# Substitutions in a minibinder against an Asticcacaulis toxin

The target was a type II toxin-antitoxin system RelE/ParE family toxin from Asticcacaulis.

Target sequence: MKKLVFSNAALSDMDGIWDYSAETWSSKQADIYVNTLRSACRNLLSRRRIGQSANEIKPGHFRLFVVSHTIFYRFDVENNLIIERILHQSMDVSSRL

Starting binder: DEEEDIEILKRLLEEYREYLEEHVPESLDYIDEMVEEAETVADYAEVVLTIIFELMEAGVASDEMMEALETVNEMLDEEEEEDEDEQ

Predicted structure:
Amino acid sequence: MKKLVFSNAALSDMDGIWDYSAETWSSKQADIYVNTLRSACRNLLSRRRIGQSANEIKPGHFRLFVVSHTIFYRFDVENNLIIERILHQSMDVSSRL
Amino acid sequence: DEEEDIEILKRLLEEYREYLEEHVPESLDYIDEMVEEAETVADYAEVVLTIIFELMEAGVASDEMMEALETVNEMLDEEEEEDEDEQ
């Protein structure tokens, strides 16, 4: 059975996104934004959303744009969806992935 | 009522998409792809939330749009909780 798994780095990314969003908007709006990112990840697992190849950055990886962030992910040998990073689109992806 | 909720969300989507086209036109393609794939209340709720956050990032979201976030998010969470309960 496929599972959605967040790497430790992706969990840290979401904490940072929450902090920034709460400072920019409000804590309630930050909660909703992070929930929107989590929903996008669930839709990647269910194949309701399909991202683009990111092989040029790291072989076997994919990406999905959501608002100002990019979700980087892969499927492991058991077909679990592994969320590797969630990075702001202004960040240097190659050094962080 | 699922059909009623979908109709409400489609109306919000159409209204807010006009703002997106004016202020964040580069996002229209991916938003339209999400709409093309949407079937459920949760699908449309996700689209509406995404549009509102795009507008918030651009600094042009209205107070009405920001108030809608909580209600639309509840529509998203409600359907996802039902899926988890089946496991």

All structures and binding effects described here were computed, not measured.

## The contact face of binder helices 3 and 4

The first variant was E46→N/E54→M/E70→W/N73→L. In helix 3, E46 had hydrogen-bonded to target N43 and paired with target R49, while E54 lay against target V67. In helix 4, E70 had paired with target K28, and N73 had contacted target I32 and N35. Predicted binding was far weaker, with no reliable pose, possibly because several polar interactions were removed together.

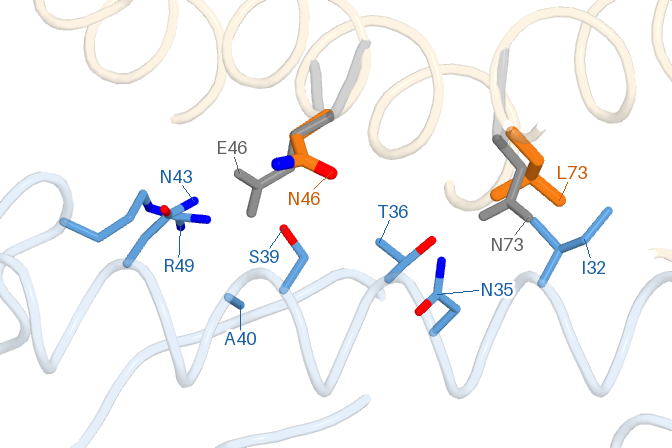
E46→N/N73→L overlaid on the parent's pose near target I32, N35, N43 and R49, with old side chains gray, new ones orange and target residues blue. Only one of the repeated predictions is pictured each time, with dashes for its possible hydrogen bonds; the text counts only contacts that most of the models share.

M34→E/E46→M/E54→Y/A61→Q changed E46 and E54 again, along with M34 in helix 2, which had rested on target R49, and loop residue A61, which lacked steady contact. It ranked better and became the parent. E34 took over the salt bridge to target R49, M46 packed against target T36, and Y54 added a hydrogen bond to the target V67 backbone, replacing one from binder Y30. Q61 grazed target W25. Keeping the charge pair while adding nonpolar packing may explain the gain.

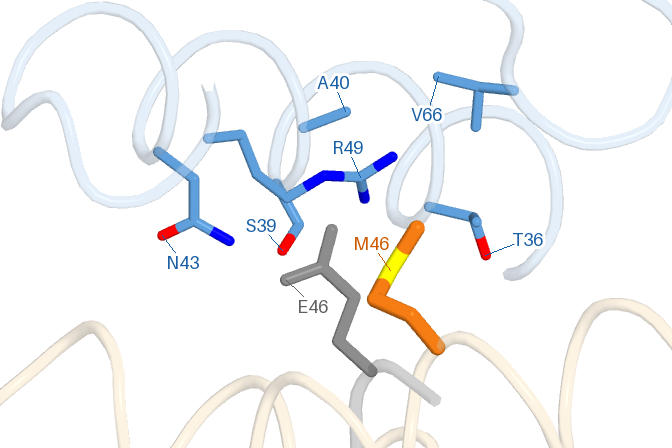
E46→M beside target T36, A40, N43 and R49.

In F53→L/M66→S/E70→Q/E80→D, the original F53 of helix 3 had packed against target W25, I32 and Y33. In helix 4, M66 had touched target Q29, E70 had paired with target K28, and E80 had hydrogen-bonded to target S39. The combination was predicted to be strongly deleterious. No dependable pose emerged, perhaps reflecting lost aromatic packing and a lost charge pair.

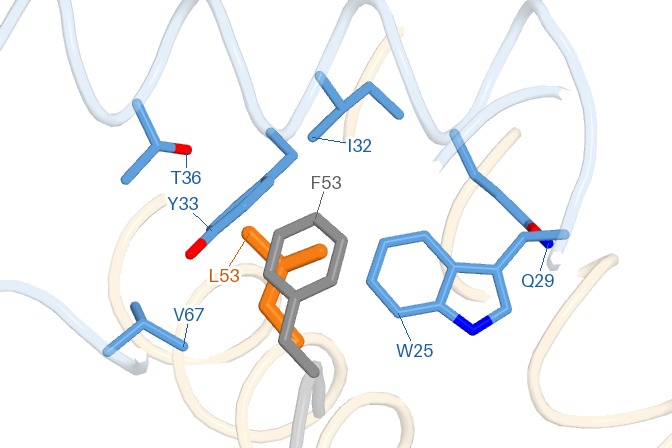
F53→L beside target W25, I32 and Y33.

E34→Q/F53→I/L76→T/Q87→L altered the partner of target R49, the same phenylalanine, a helix 4 leucine resting on target S39, and the noncontacting terminus. It ranked far worse. The pose shifted: I53 reached only target Y33 and V67, and the other new residues made no steady contact. A branched aliphatic chain probably could not cover the ring's surface, although the salt bridge was also gone.

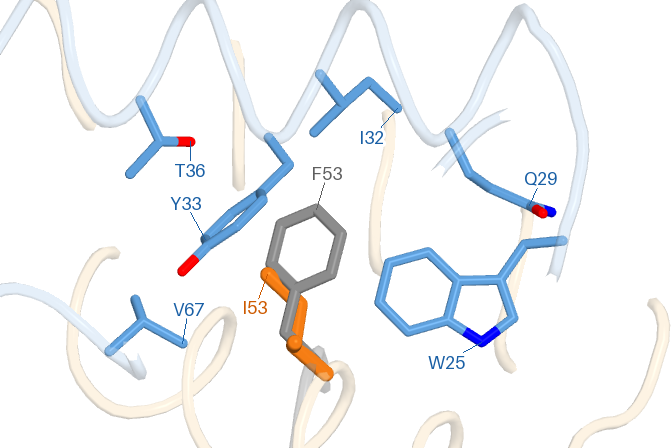
F53→I beside target W25, I32, Y33 and V67.

M46→L/E84→L replaced the methionine on target T36 and a helix 4 glutamate that only brushed target R42. The pair was predicted to be neutral, and the parent was kept. L46 lightly touched target T36, R49 and V66, while L84 had no steady partner, suggesting some latitude at both sites.

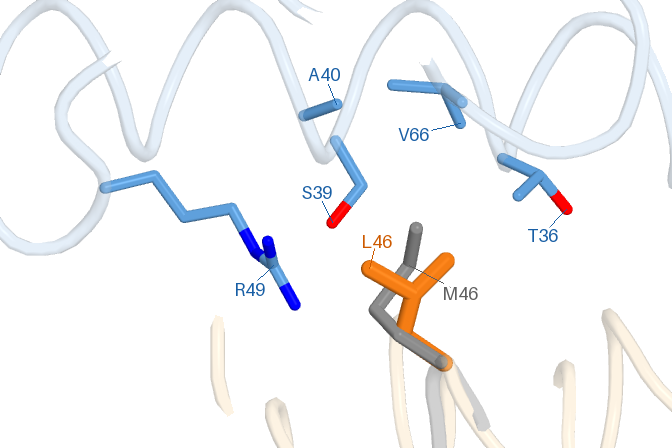
M46→L beside target T36, R49 and V66.

## Around the target helix bearing I32 and S39

Before L49→H/N73→H/E80→T, L49 in helix 3 had grazed target I32 and T36, while N73 and E80 had hydrogen-bonded to target N35 and S39, respectively. Predicted binding was much weaker, and the binder could not be placed reliably. Polar rings may have fitted poorly beside target I32.

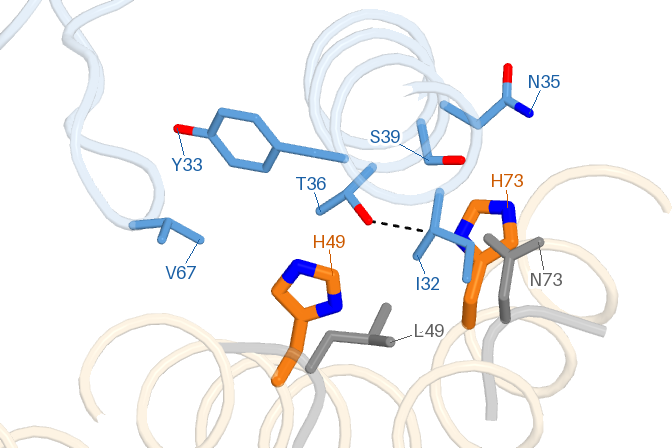
N73→H/L49→H near target I32, N35 and T36.

Y54→F/E80→Q removed the hydroxyl from the tyrosine bonded to the target V67 backbone and the charge from the glutamate at target S39. This variant was expected to be a weaker binder. F54 retained only packing, while Q80 hydrogen-bonded to target S39 and R42. Binder D83 left target R48. These contacts did not clearly explain the decline.

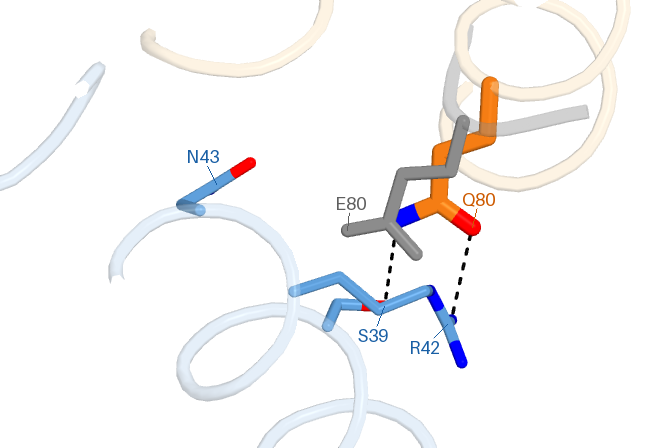
E80→Q beside target S39, R42 and N43.

E34→K/L49→R/E70→D/E80→L changed the acids facing target R49, K28 and S39, and the leucine near target I32. It was predicted to be very harmful and gave no reliable pose. Adding positive charge opposite an arginine-rich surface was a plausible cause.

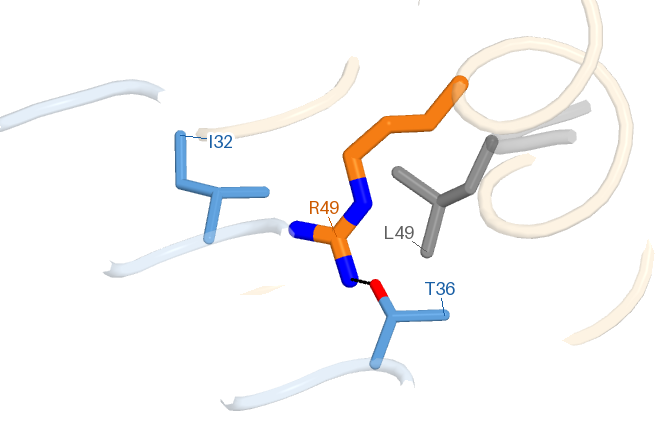
L49→R beside target I32 and T36.

F53→E/E57→Q/E70→W/N73→Q again changed the residues at target Y33, K28 and N35, plus E57 in helix 3, which had lain on target W25 and hydrogen-bonded to target S68. The variant ranked far below the parent, with its placement unresolved. Burying a carboxylate among nonpolar side chains was probably costly, though it was not tested alone.

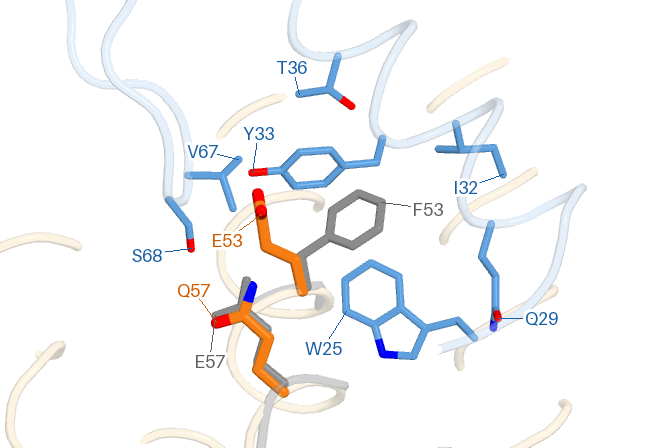
F53→E/E57→Q overlaid on the parent's pose near target W25, I32, Y33 and S68.

N73→M/E80→T replaced the hydrogen-bonding partners of target N35 and S39. Predicted binding was far weaker. M73 packed against target I32 and N35 without a hydrogen bond, and T80 only grazed target R42. Binder D77 also lost its bond to target N35. A new salt bridge from binder E79 to target R48 apparently could not compensate.

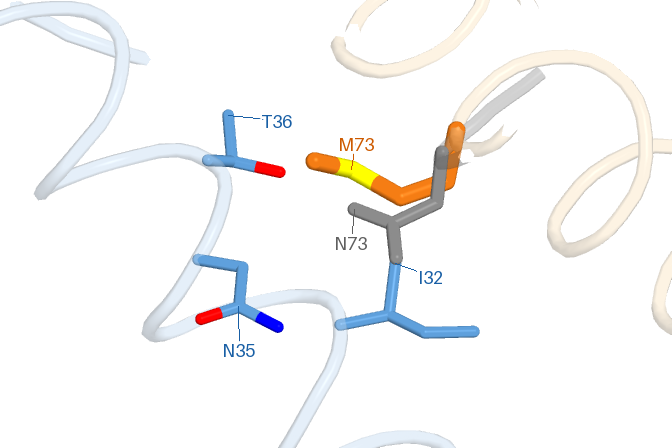
N73→M beside target I32, N35 and T36.

F53→W/M66→Y/N73→P/E80→H altered those same partners, the ring beside target W25 and the methionine on target Q29. It was expected to be a much weaker binder. W53 reached target Q29 but not I32, Y66 stayed on target Q29, and P73 and H80 made only glancing contacts. Proline may have distorted helix 4, and the salt bridge from binder E34 also disappeared.

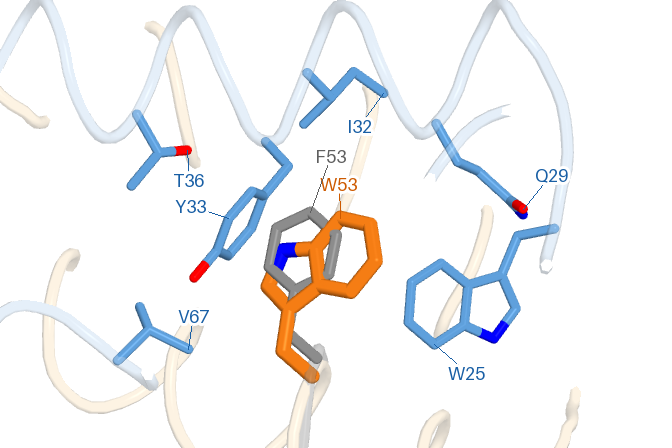
F53→W beside target W25, Q29, I32 and Y33.

## Near target W25, Q29 and V67

E57→Q/L76→M changed the glutamate at target W25 and S68 and the leucine on target S39. The pair was predicted to be harmless but offered no gain, so the parent stayed. Both new residues preserved the old contacts, suggesting that position 57 did not need a charge.

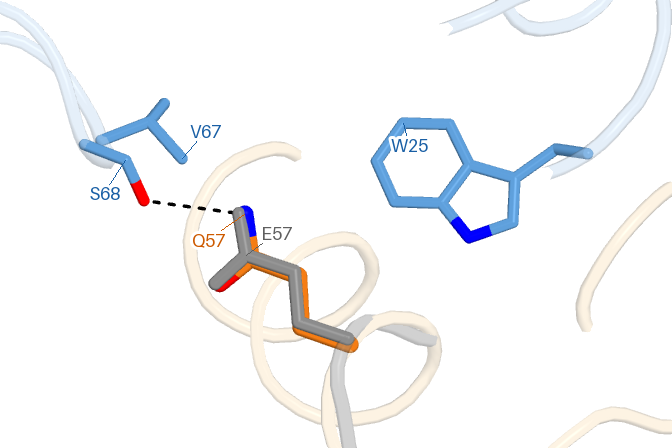
E57→Q beside target W25, V67 and S68.

F53→D/E57→L/E79→T replaced both of these neighbors of target W25 and a helix 4 glutamate that had brushed target R48. It ranked much worse and yielded no trustworthy pose. Aspartate likely suited the nonpolar patch poorly, and leucine could not hydrogen-bond to target S68.

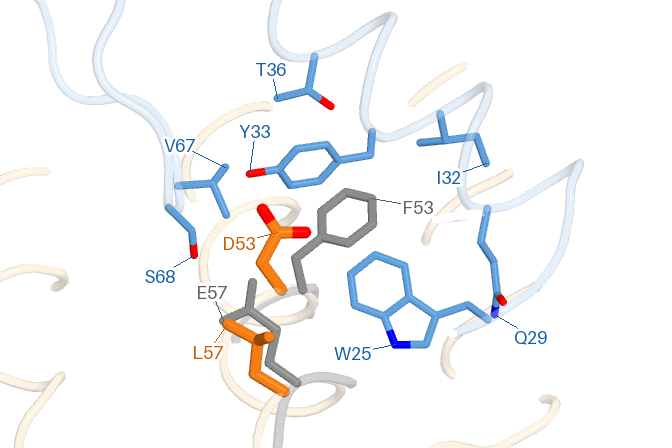
F53→D/E57→L overlaid on the parent's pose near target W25, I32, Y33 and S68.

In Y54→L/M66→E/L69→A, the outgoing residues had contacted target V67, Q29 and, from helix 4, I32, respectively. The set was predicted to be strongly deleterious. L54 merely grazed target S68, E66 remained on target Q29, and A69 hardly reached target Q29 and I32. Thinner packing may have loosened the interface.

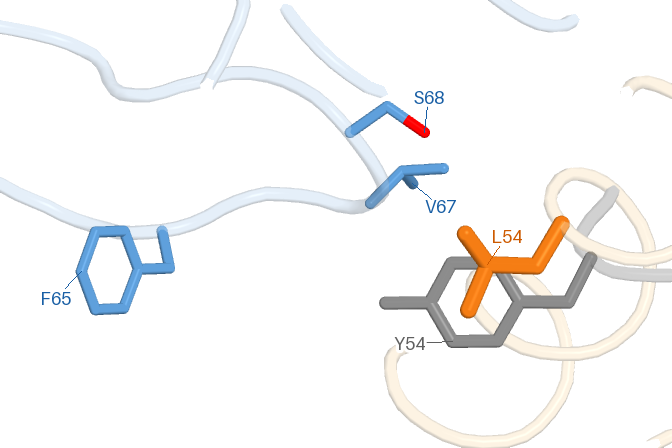
Y54→L beside target F65, V67 and S68.

Y54→L/M66→E repeated the changes at target V67 and Q29 but kept L69. Predicted binding was stronger, and this became the parent. L54 packed against target V67, while E66 scarcely touched target Q29. Binder Y30 regained its bond to the target V67 backbone, D43 replaced D83 as the partner of target R48, and M46 reached target A40. The smaller leucine may have made room for Y30. The comparison also implicated L69→A in the preceding loss.

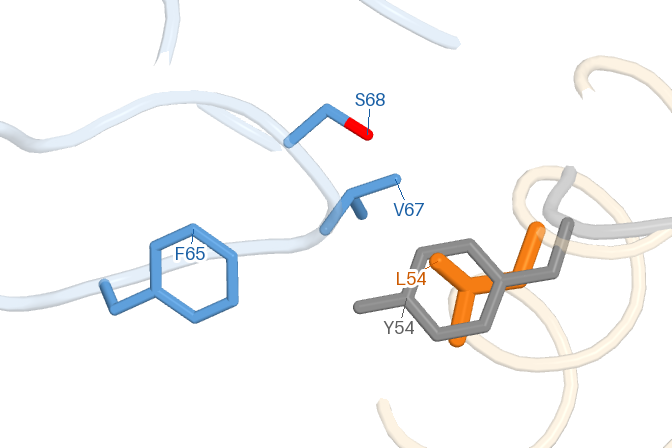
Y54→L beside target F65, V67 and S68.

## The target's basic edge and the flanking contacts

E66→A/E80→N changed a marginal contact with target Q29 and a glutamate that, in this parent, bonded to target S39 and paired with target R42. It ranked about the same and was not retained. A66 remained peripheral, and N80 kept the hydrogen bond without the salt bridge, implying that the charge was dispensable here.

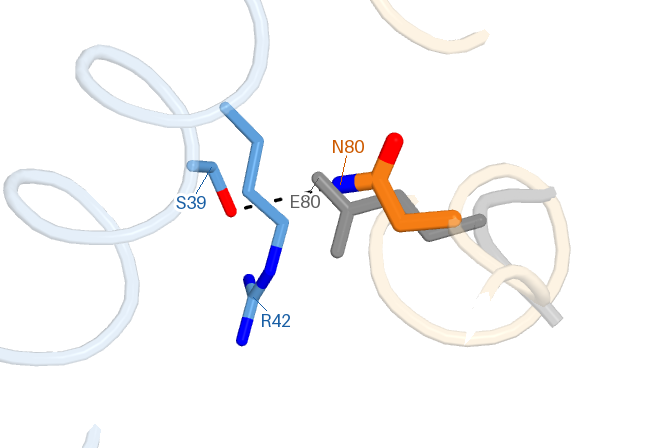
E80→N beside target S39 and R42.

T40→S/A42→I/D77→N involved a loop threonine hydrogen-bonded to target R48, a helix 3 alanine grazing that arginine, and a helix 4 aspartate bonded to target N35. It was predicted to be beneficial and became the parent. S40 and N77 preserved the hydrogen bonds, while I42 packed against target R48. Covering the arginine's aliphatic stem may have helped, though no substitution was isolated.

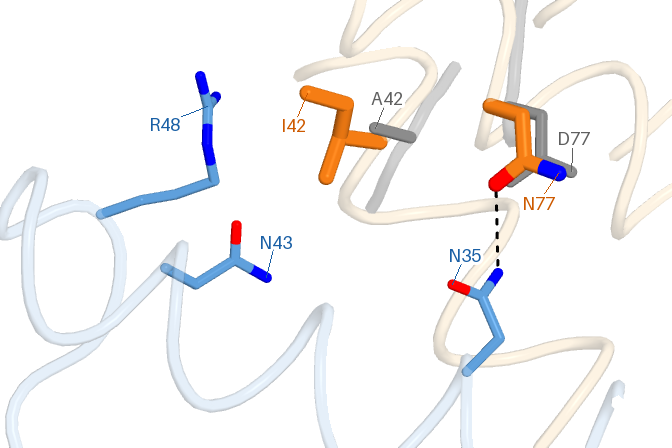
D77→N/A42→I near target N35, N43 and R48.

S27→K/L69→A replaced a helix 2 serine without steady contact and the leucine on target I32. The pair was predicted to be neutral, leaving the parent in place. K27 brushed target F65 and Q89, and A69 made only light contact. Binder E66 and E70 gained packing on target Q29 and I32, perhaps offsetting a truncation that had been costly in the earlier background.

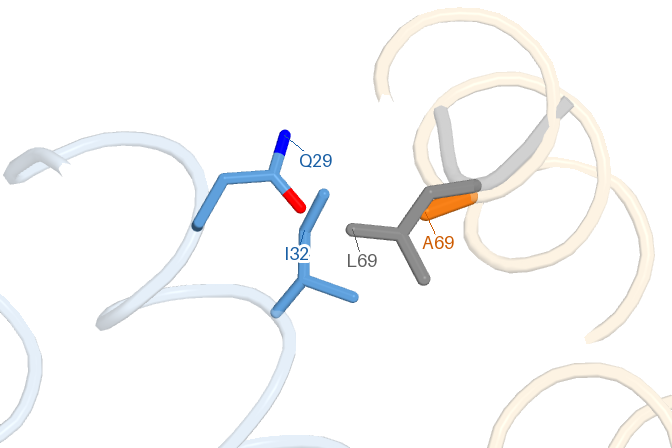
L69→A beside target Q29 and I32.

## The complete interface

The best design carried M34→E/T40→S/A42→I/E46→M/E54→L/A61→Q/M66→E/D77→N. It ranked far better than the start, and its interface was modelled with confidence.

Final binder: DEEEDIEILKRLLEEYREYLEEHVPESLDYIDEEVEEAESVIDYAMVVLTIIFLLMEAGVQSDEMEEALETVNEMLNEEEEEDEDEQ

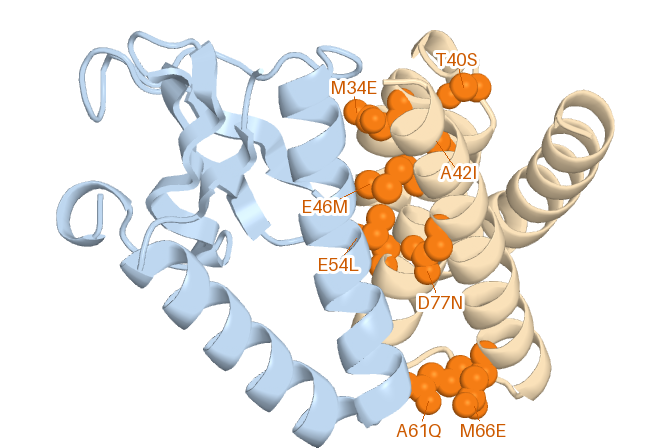
The final complex, with the target pale blue, the binder pale orange and side chains that differ from the start as orange spheres.

The predictions favored a nonpolar center bordered by polar contacts. Binder F53 lay against target W25, I32, Y33 and V67, and N73 bridged target I32 and N35. Every variant changing either ranked far worse, though always alongside other substitutions. Favored packing came from methionine or leucine at binder position 46, leucine at 54 and isoleucine at 42, with leucine the safer choice at 69.

Around this center, the predictions favored acids at binder positions 34 and 70, facing target R49 and K28, and Y30 at the target V67 backbone. They also favored hydrogen-bonding side chains in the binder: glutamate or glutamine at 57, asparagine at 77, and glutamate or asparagine at 80. Combinations that put charge on the nonpolar patch, lysine opposite target R49 or proline in helix 4, or that removed the hydrogen bonds to target N35 and S39, were predicted to bind much more weakly.